Substitutions in an antibody Fv directed at SH3 domain-binding glutamic acid-rich-like protein 3

The site considered here, on SH3 domain-binding glutamic acid-rich-like protein 3 from Neopterygii, poses a mixed chemical problem. An exposed strand carries closely spaced lysines, the neighboring helices present acids, and nonpolar and aromatic side chains lie between them. A binder must match both signs of charge and still cover the greasy surface. Every structure below is predicted, and every binding outcome is computed from the predicted interfaces; none is measured. Residues are numbered sequentially along each chain shown.

Target sequence: MALTIYYSSVSGSREVKQQQTEIFQYLDSMKMKYKALDIAVSNDIKQEMRQKTGNPTAMPPQIFNGEVYCGDYAIFFQALEDRKADEFFKASSSKSSTAFC

Starting heavy and light chains: VH: EVQLVESGGGLVQPGGSLRLSCVASGLDISMAAMSWVRQAPGKGLEWVSAISFIRGKIYYSDSVKGRFTISRDSSMNTLYLQMDSLRVEDTAVYFCARSQFYYSYSDDYYYYLADYWGQGTLVTVSS VL: QSVVTQPPSVSAAPGQKVTISCSGGSFDSDDNDVSWYQQLPGTAPKLLIYDNDKRFSGIPDRFSGSKSGTSATLDITGLQTGDEADYYCGTWDSSTKKSVFGGGTKLTVL

The predicted pose of the binder on its target:
């Protein structure tokens, strides 16, 4: 499992900051290995995120397993409510626009 | 644009103390991973300390552990390095940097990529 | 050993290509991404390459990186006198569980 979390240290939105925190707290509590990439560092990292999601206006946070798009906060949250977190992070759906992993 | 400005360097005797500051702009330090990297005169780069925004996970190199303390003040958007019990070997230019991090399931944070750097502040420890 | 090794110096003429190596036993794992930094005389380091082969913002494509086996390389083509600097690799050392820099390579453009 090669999770990558794109996030932003320059977001002015309290909601986005909370969403990012919830994702990291969940991964840490589940002892899941991940790489965190702050898109605030360069446009290249932000464009990488957007290209990989297939959405030119995608906003952080965004979650990937390798090259497979798992989803954003909304999809992550829904997966937790549905008790399908394992499926979300395993990226079981390939090339789906609804990137429920 | 991200800018990092270090200050607080100077001349100090062995056993003395200094506090370095790094004022950040263009990012919110409460949501960033930040590092101190040093370079002794004529030598290479060495990771000194790092801090993540997540639950305050902190890294210290073995050479400074127990003597240096990293901290931040979100209201001032400033990273600090408190340096106590200074040694001649601590003589270096100290750089503040934004870093990326990696979490291992061994419950450790790893700070591996310094992608924006300040200009550095010189610390000289000499008797 | 946990040491990350770089040649102490390399040189080449303007317009030529140079390759700077970075090696250590921990490079054979997916967790050991390599970064490259340029330090011009009297300045702070600047990130060139991250995640083995990705150029950082504003870095020209004559700088490229790769990782294979137990080593990583930085290639610089079309050398310019302004490229004369110290170059560092950075990576994760799995044996000590620490991020490390290589010892640095001085590039001289003749």
């Amino acid at each position: 499992m090669a999770l990558t979390i794109y996030y932003s240290s320059v977001s002015g939105s309290r909601e986005v900051k909370q969403q990012q925190t919830e994702i990291f707290q969940y991964l840490d509590s589940m002892k899941m290995k991940y790489k965190a990439l702050d898109i605030a560092v360069s446009n290249d990292i932000k464009q990488e995120m957007r290209q990989k999601t297939g959405n030119p206006t995608a906003m952080p946070p965004q979650i990937f397993n390798g090259e497979v798009y798992c989803g954003d906060y909304a999809i992550f949250f829904q997966a937790l409510e549905d008790r399908k977190a394992d499926e979300f992070f395993k990226a079981s759906s390939s090339k789906s626009s609804t990137a429920f992993c | 644009e991200v800018q990092l400005v270090e200050s607080g360097g100077g001349l100090v005797q062995p056993g003395g103390s200094l506090r370095l500051s790094c004022v950040a702009s263009g990012l919110d330090i409460s949501m960033a991973a930040m590092s101190w990297v040093r370079q002794a005169p004529g030598k290479g780069l060495e990771w000194v300390s790092a801090i993540s925004f997540i639950r305050g996970k902190i890294y210290y190199s073995d050479s400074v552990k127990g003597r240096f303390t990293i901290s931040r003040d979100s209201s001032m958007n400033t990273l600090y390095l408190q340096m106590d019990s200074l040694r001649v070997e601590d003589t270096a230019v100290y750089f503040c940097a934004r870093s990326q991090f990696y979490y291992s399931y061994s419950d450790d944070y790893y700070y591996y990529l310094a992608d924006y750097w300040g200009q550095g502040t010189l610390v000289t420890v000499s008797s | 050993q946990s040491v990350v090794t770089q040649p102490p110096s390399v040189s080449a003429a303007p317009g030529q290509k140079v390759t700077i190596s970075c090696s250590g036993g921990s490079f054979d794992s997916d967790d050991n991404d390599v970064s490259w930094y340029q330090q011009l005389p009297g300045t702070a380091p600047k990130l060139l390459i991250y995640d083995n082969d990705k150029r950082f913002s504003g870095i020209p494509d004559r700088f490229s990186g790769s990782k294979s086996g137990t080593s990583a390389t930085l290639d610089i083509t079309g050398l310019q006198t302004g490229d004369e600097a110290d170059y560092y690799c950075g990576t994760w050392d799995s044996s000590t569980k620490k991020s490390v820099f290589g010892g640095g390579t001085k590039l001289t453009v003749l």

In the starting model, heavy D28 and M31 (CDR-H1) meet target S9 and K17, and heavy F53, I54 and R55 (CDR-H2) cover target Y7, F24 and D28. CDR-H3 runs along the target strand from Y34 to D38, with heavy R98 paired to D38. Light D31, D33 and D51 face target K33 and K35, while light K54 pairs with E48. Each candidate is compared with the running best, which is at first this starting design.

1. Predicted binding to the target under heavy M31I + R55D + Y102F + Y109N is severely impaired, and the running best stands. In that design, heavy M31 packs on target S9 and K17, R55 in CDR-H2 forms a salt bridge with D28, and Y102 and Y109 in CDR-H3 hydrogen-bond to K33 and D28. The model finds no reliable placement for the four replacements. R55D probably contributes, since it sets an acid where a base had faced target D28, but the substitutions are not separated.

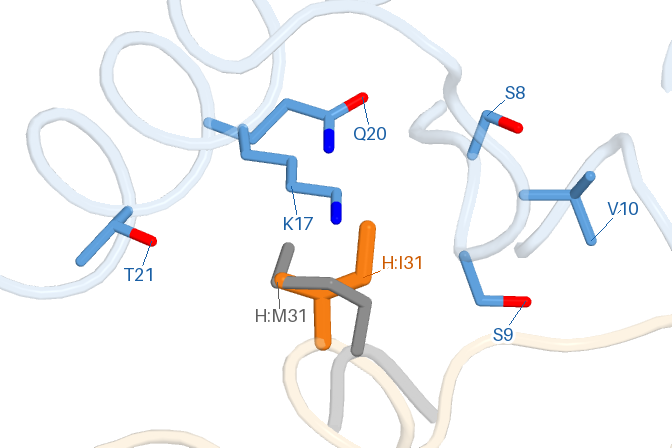
Heavy M31I near target S9, K17 and Q20, with the old side chain in gray, the new one in orange and the target's residues in blue. Dashes in these pictures mark polar contacts in a single prediction; the text follows the consensus of the predictions, so the two can differ.

2. Consider heavy A32G + R98G + light D51S. Relative to the running best, the predicted affinity of this binder for the target is lowered, and the candidate is set aside. Heavy A32 (CDR-H1) only grazes target S9, but heavy R98, at the start of CDR-H3, pairs with D38 and packs on V41, and light D51 (CDR-L2) pairs with K35. None of the three new residues is placed with confidence. Two charged partners disappear together, which may explain the loss without showing which matters more.

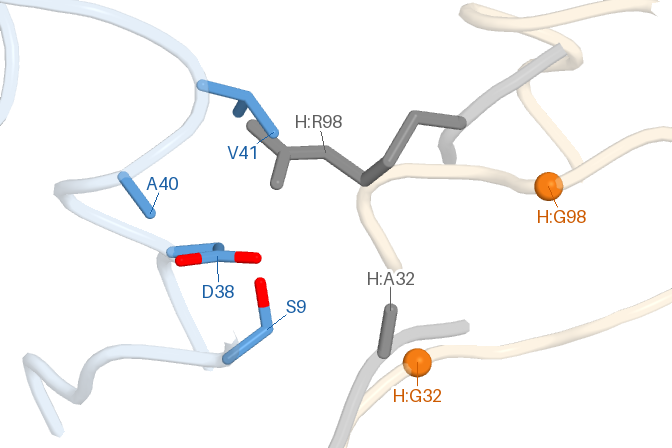
Heavy R98G and A32G near target S9, D38 and V41.

3. In the heavy F101I + D107S variant, the modelled interaction with the target is weakened, so the running best is kept. Both positions lie in CDR-H3. Heavy F101 packs on target Y7, Y34 and A36 and shares a backbone-to-backbone hydrogen bond with A36; D107 makes only slight contact with K31. The replacements have no dependable pose. Isoleucine is still nonpolar, though smaller and not aromatic, and the contacts do not settle which substitution is responsible.

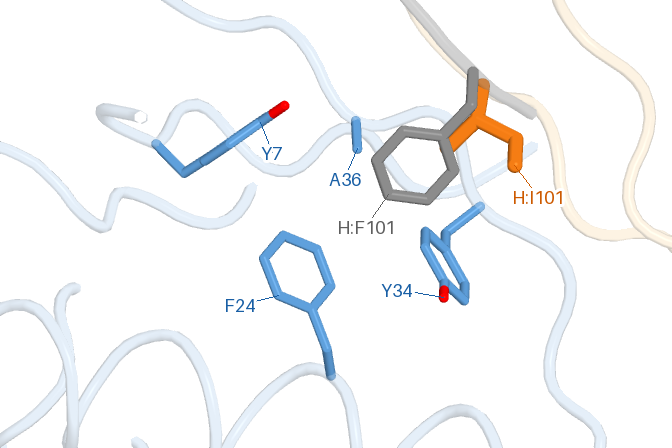
Heavy F101I near target Y7, F24, Y34 and A36.

4. By the model's reckoning, the heavy R98G + light S57D variant is about as good a binder as the running best, and it is not carried forward. Glycine at heavy 98 gives up the salt bridge with target D38. In CDR-L2, light S57 offers a backbone hydrogen bond to D44; D57 instead hydrogen-bonds to S42 and packs on S42 and D44, with its negative charge close to that of D44. Elsewhere, heavy M31 gains contact with Y7 while heavy F101 loses its packing on Y7 and A36. Gains and losses plausibly offset each other.

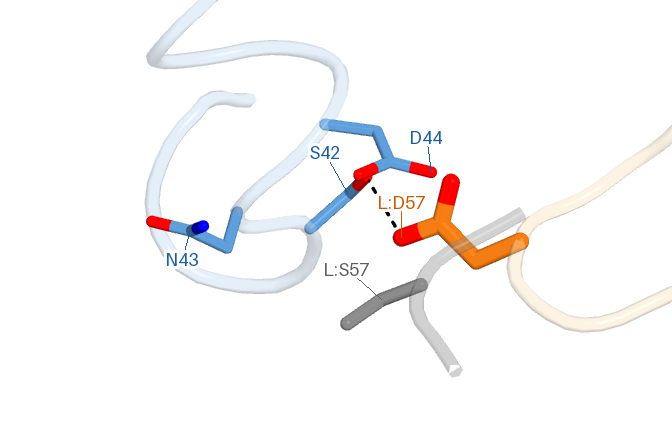
Light S57D near target S42, N43 and D44.

5. After heavy A32Y + Y102I + Y103F, the binder is expected to show a large loss in affinity relative to the running best, which remains in place. Heavy A32 is a small CDR-H1 residue at the edge of target S9. In CDR-H3, Y102 packs across K33, Y34 and K35 and hydrogen-bonds to K33, while Y103 packs on D28, K31, M32 and Y34. No trustworthy pose emerges for the new residues. The bulk of tyrosine at heavy 32 may be hard to accommodate, but Y102I also removes an aromatic ring, and the effects cannot be separated.

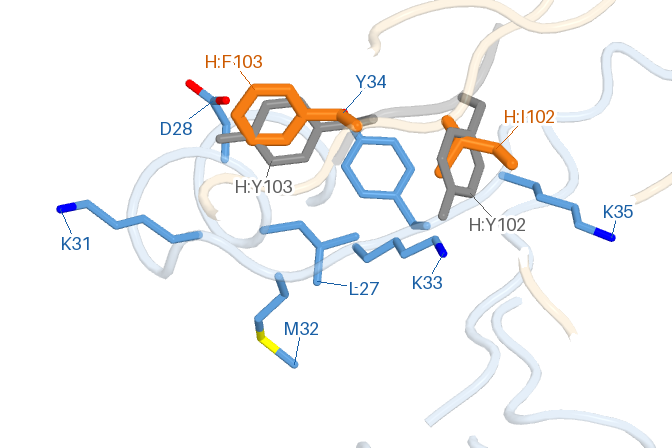
Heavy Y103F and Y102I near target D28, M32, K33, Y34 and K35.

6. When heavy F101L + Y109D + Y112F + light D33Y are introduced, the modelled complex with the target is essentially no different, and the running best is unchanged. Heavy L101 just reaches target A36, and D109 and F112 hold no lasting contact where Y109 had bonded to D28 and Y112 had packed on K35. Light Y33 (CDR-L1) brushes K35 in place of the salt bridge made by D33. Heavy D107 meanwhile forms a salt bridge with K31. This new pairing of opposite charges may offset part of what is lost.

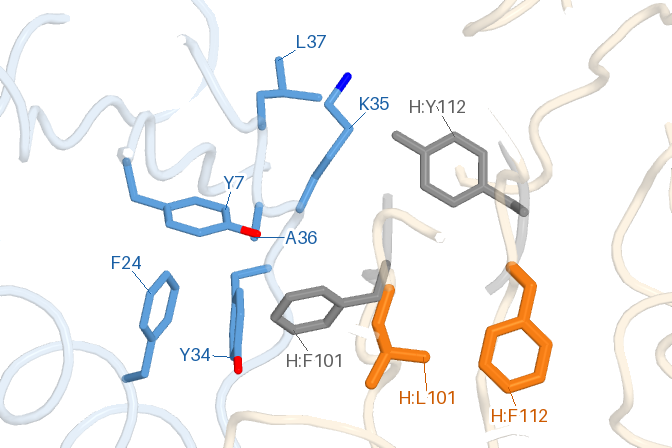
Heavy F101L and Y112F near target Y7, Y34, K35 and A36.

7. Predicted binding to the target under heavy L113G + light D33Y is improved, and both substitutions enter the running best. Heavy 113, late in CDR-H3, has no steady target contact as leucine or as glycine. Light D33 loses its salt bridge with target K35, and Y33 does not establish a lasting contact of its own. Heavy M31 now packs on Y7 and bonds to it through its backbone, but heavy Q100 loses its contacts with L37 and D38. The contacts do not account clearly for the gain.

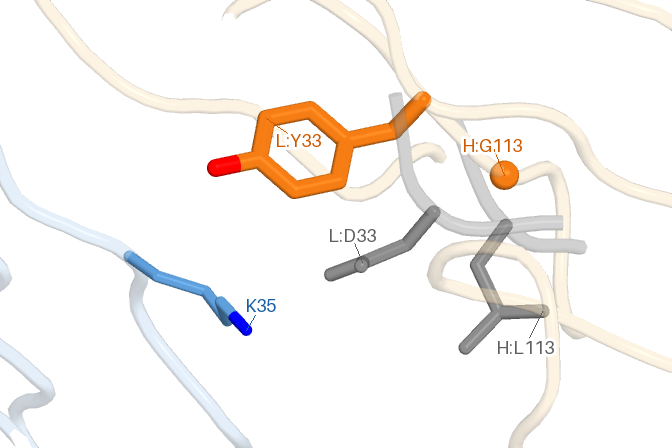
Light D33Y and heavy L113G near target K35.

8. Consider heavy R98L + Y102T. Relative to the running best, the predicted affinity of this binder for the target is lowered by a wide margin, and neither substitution is kept. Heavy R98 pairs with target D38, and Y102 packs on Y34. Neither replacement can be placed reliably. Leucine cannot supply the positive charge and threonine cannot supply the aromatic surface; the second loss is a likely contributor, though the pair is not resolved.

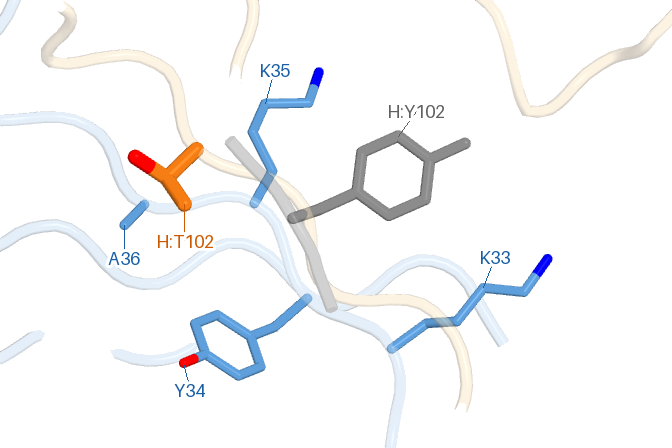
Heavy Y102T near target K33, Y34, K35 and A36, with the variant laid onto the earlier design's pose.

9. In the heavy F101L + D107G variant, the modelled interaction with the target is weakened, and the candidate is dropped. In the running best, heavy F101 merely skims target A36 and D107 forms a salt bridge with K31. Leucine and glycine at these CDR-H3 positions make no steady contact. The lost charge pair is the clearest change, but whether it drives the result remains open because the two substitutions arrive together.

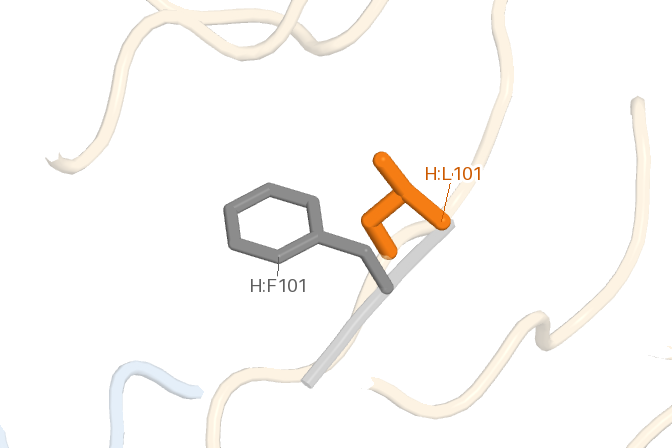
Heavy F101L, with the old binder laid onto the new pose and no target residue close enough to be drawn.

10. By the model's reckoning, the heavy F101L + Y112L + light K98S variant is a stronger binder than the running best, and it takes that place. Heavy L101 now forms a backbone-to-backbone hydrogen bond with target A36, where F101 made only marginal contact. L112 still packs on K35 as Y112 did, so a nonpolar side chain without a ring appears sufficient there. Light 98, in CDR-L3, has no steady target contact before or after. The added bond with A36 may help, but the three substitutions are not tested apart.

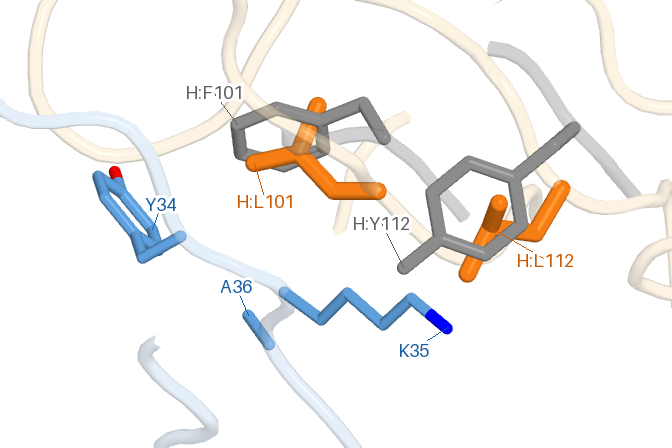
Heavy F101L and Y112L near target Y34, K35 and A36.

11. After heavy A32S + D107G, the binder is expected to show a gain in affinity over the running best, and both substitutions are carried forward. Heavy S32 makes slight contact with target S9, where A32 had no steady contact; serine is small and polar, which plausibly suits this spot. G107 gives up the salt bridge with K31, and heavy Y105 stops packing on the same lysine. Light D51 adds packing on K35. The D107 charge pair therefore seems dispensable in this background.

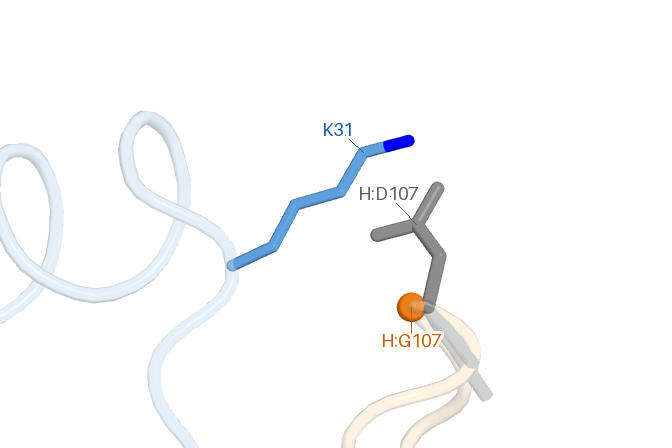
Heavy D107G near target K31.

12. When heavy S32G + Y102D are introduced, the modelled complex with the target is much weaker, and the running best stays. Heavy G32 shifts from the edge of target S9 to the edge of Y7. D102 only touches K35, where Y102 had packed on K33, Y34 and K35. Heavy F53 loses Y7, and Y109 loses its hydrogen bond to D28, although R98 gains one to Y7. An acid suits the lysines by charge, but it probably cannot replace the broad aromatic surface of tyrosine.

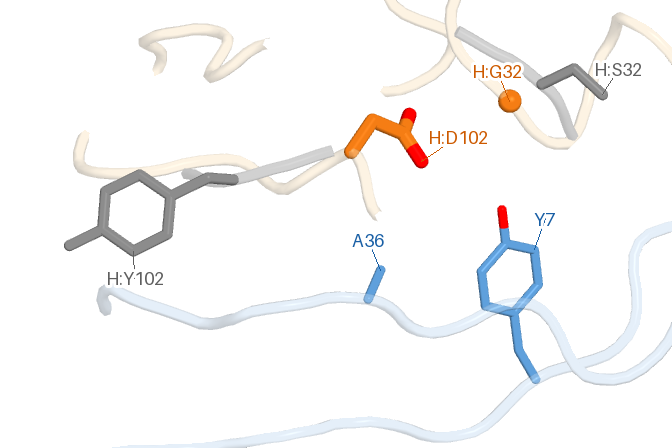
Heavy Y102D and S32G near target Y7 and A36, with the old binder laid onto the new pose.

13. Predicted binding to the target under heavy L27I + L101E + Y102I + light Y50N is impaired, and none of the four is retained. Heavy I27 keeps its light touch on target S9 and V10, and E101 keeps the backbone-to-backbone bond with A36. Heavy I102 packs on K35 but no longer on K33 or Y34, and light N50, in the framework beside CDR-L2, loses the slight contact of Y50 with L37 and I45. Reduced aromatic surface at these last two positions is a plausible cause, not an isolated one.

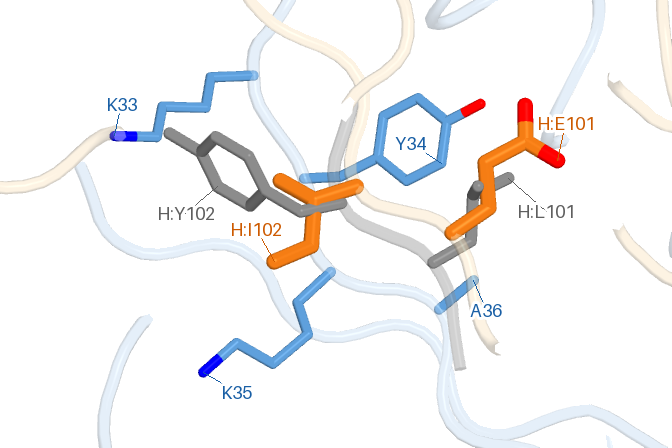
Heavy Y102I and L101E near target K33, Y34, K35 and A36.

14. Consider heavy D28T + M31I + Q100E + light D31N. Relative to the running best, the predicted affinity of this binder for the target is sharply lowered, and the candidate is rejected. Heavy D28 and light D31 form salt bridges with target K17 and K33. Heavy M31 packs on Y7, S9 and K17, and the Q100 side chain hydrogen-bonds to the backbone of D38. The model offers no secure pose for any replacement. Removing two acids that face lysines likely weakens the charge match, though M31I and Q100E may also contribute.

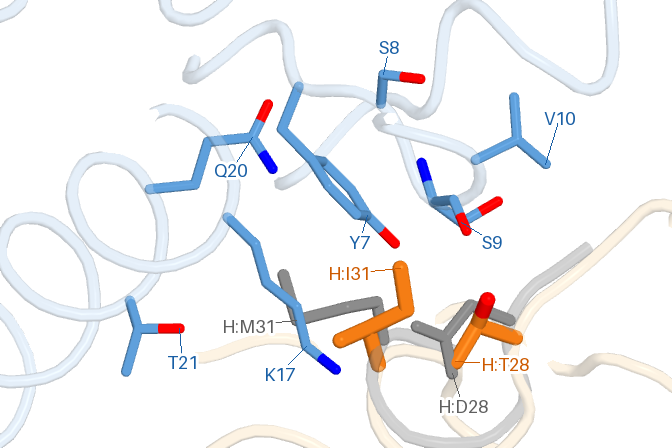
Heavy M31I and D28T near target Y7, S9, V10 and K17, with the variant laid onto the earlier design's pose.

15. In the heavy R98G + Y102N variant, the modelled interaction with the target is greatly weakened, and the running best is untouched. Heavy R98 pairs with target D38 and packs on V41, while Y102 packs on K33, Y34 and K35. Both new residues lack a credible placement. Asparagine is polar but smaller than tyrosine and has no ring, so lost aromatic cover is a reasonable inference; the share due to R98G is unknown.

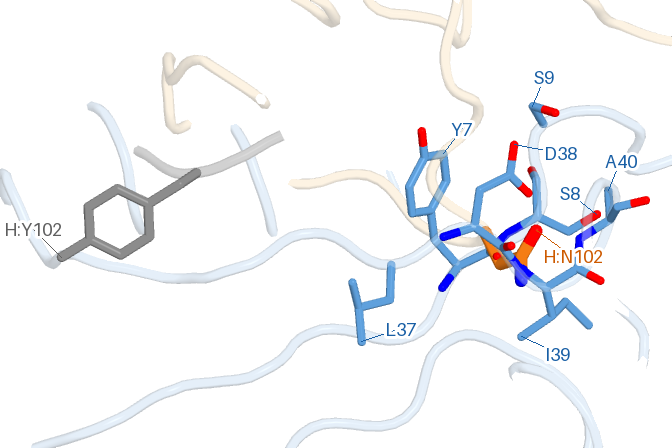
Heavy Y102N near target Y7, S9, L37 and D38, with the variant laid onto the earlier design's pose.

16. By the model's reckoning, the heavy K57R + Y103F + Y105S + light D53N variant is a stronger binder than the running best, and it replaces it. Heavy F103 gives up the side-chain hydrogen bond to the backbone of target D28 but keeps its packing on D28 and Y34 and extends it to K31 and M32. S105 touches K31 and K33 as lightly as Y105 did, and heavy 57 and light 53 have no steady contact in either form. Light K54 regains a salt bridge with E48, and light Y50 packs on I45. The retained ring at heavy 103 plausibly favors the nonpolar contacts, but the credit cannot be assigned to one substitution.

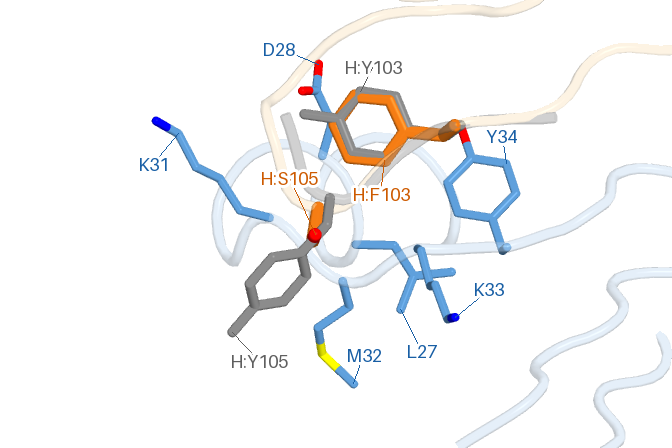
Heavy Y103F and Y105S near target D28, K31, M32, K33 and Y34.

This last candidate is the overall best, and its predicted binding is far better than that of the starting design. It carries heavy A32S + K57R + F101L + Y103F + Y105S + D107G + Y112L + L113G + light D33Y + D53N + K98S.

Final heavy and light chains: VH: EVQLVESGGGLVQPGGSLRLSCVASGLDISMSAMSWVRQAPGKGLEWVSAISFIRGRIYYSDSVKGRFTISRDSSMNTLYLQMDSLRVEDTAVYFCARSQLYFSSSGDYYYLGADYWGQGTLVTVSS VL: QSVVTQPPSVSAAPGQKVTISCSGGSFDSDDNYVSWYQQLPGTAPKLLIYDNNKRFSGIPDRFSGSKSGTSATLDITGLQTGDEADYYCGTWDSSTKSSVFGGGTKLTVL

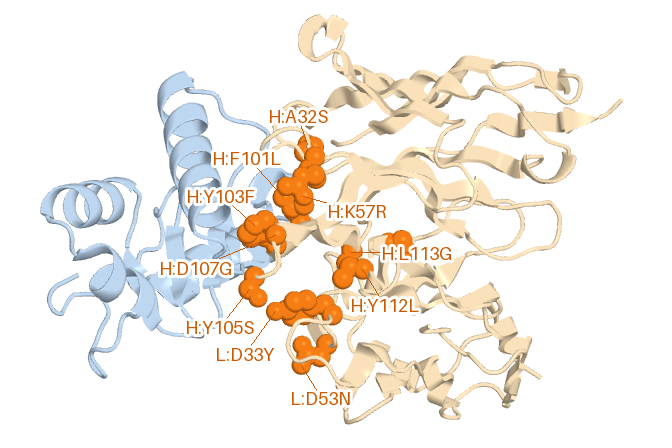
The whole final complex, with the target in pale blue, the binder in pale orange and the side chains that differ from the start as orange spheres.

What this target wants from a binder, as far as the predictions favor anything, is matched charge around a nonpolar and aromatic core. Acids at heavy 28 and light 31 and 51 answer target K17, K33 and K35, and bases at heavy 55 and 98 and light 54 answer D28, D38 and E48. The candidates that remove or reverse these charges mostly lose, but always alongside other substitutions, and R98G is tolerated once. Not every charge pair is needed: light D33Y and heavy D107G both appear in improved designs.

Heavy 102 most consistently favors tyrosine, since every candidate that replaces it is predicted to be weaker, including the one with phenylalanine, though none tests the position alone. Heavy 103 accepts phenylalanine in the final design, so an aromatic ring appears to suffice there. Heavy 101 accepts leucine in some backgrounds, while isoleucine and glutamate occur only in weaker candidates. Heavy 32 favors small serine; glycine and bulky tyrosine appear only in losses. Heavy M31 is best left alone, as isoleucine occurs only in strongly weakened candidates.

The predictions therefore favor keeping the aromatic cover over K33, Y34 and K35, keeping acids toward the lysines and bases toward the acids, and avoiding bulk at heavy 32 or an acid at heavy 55.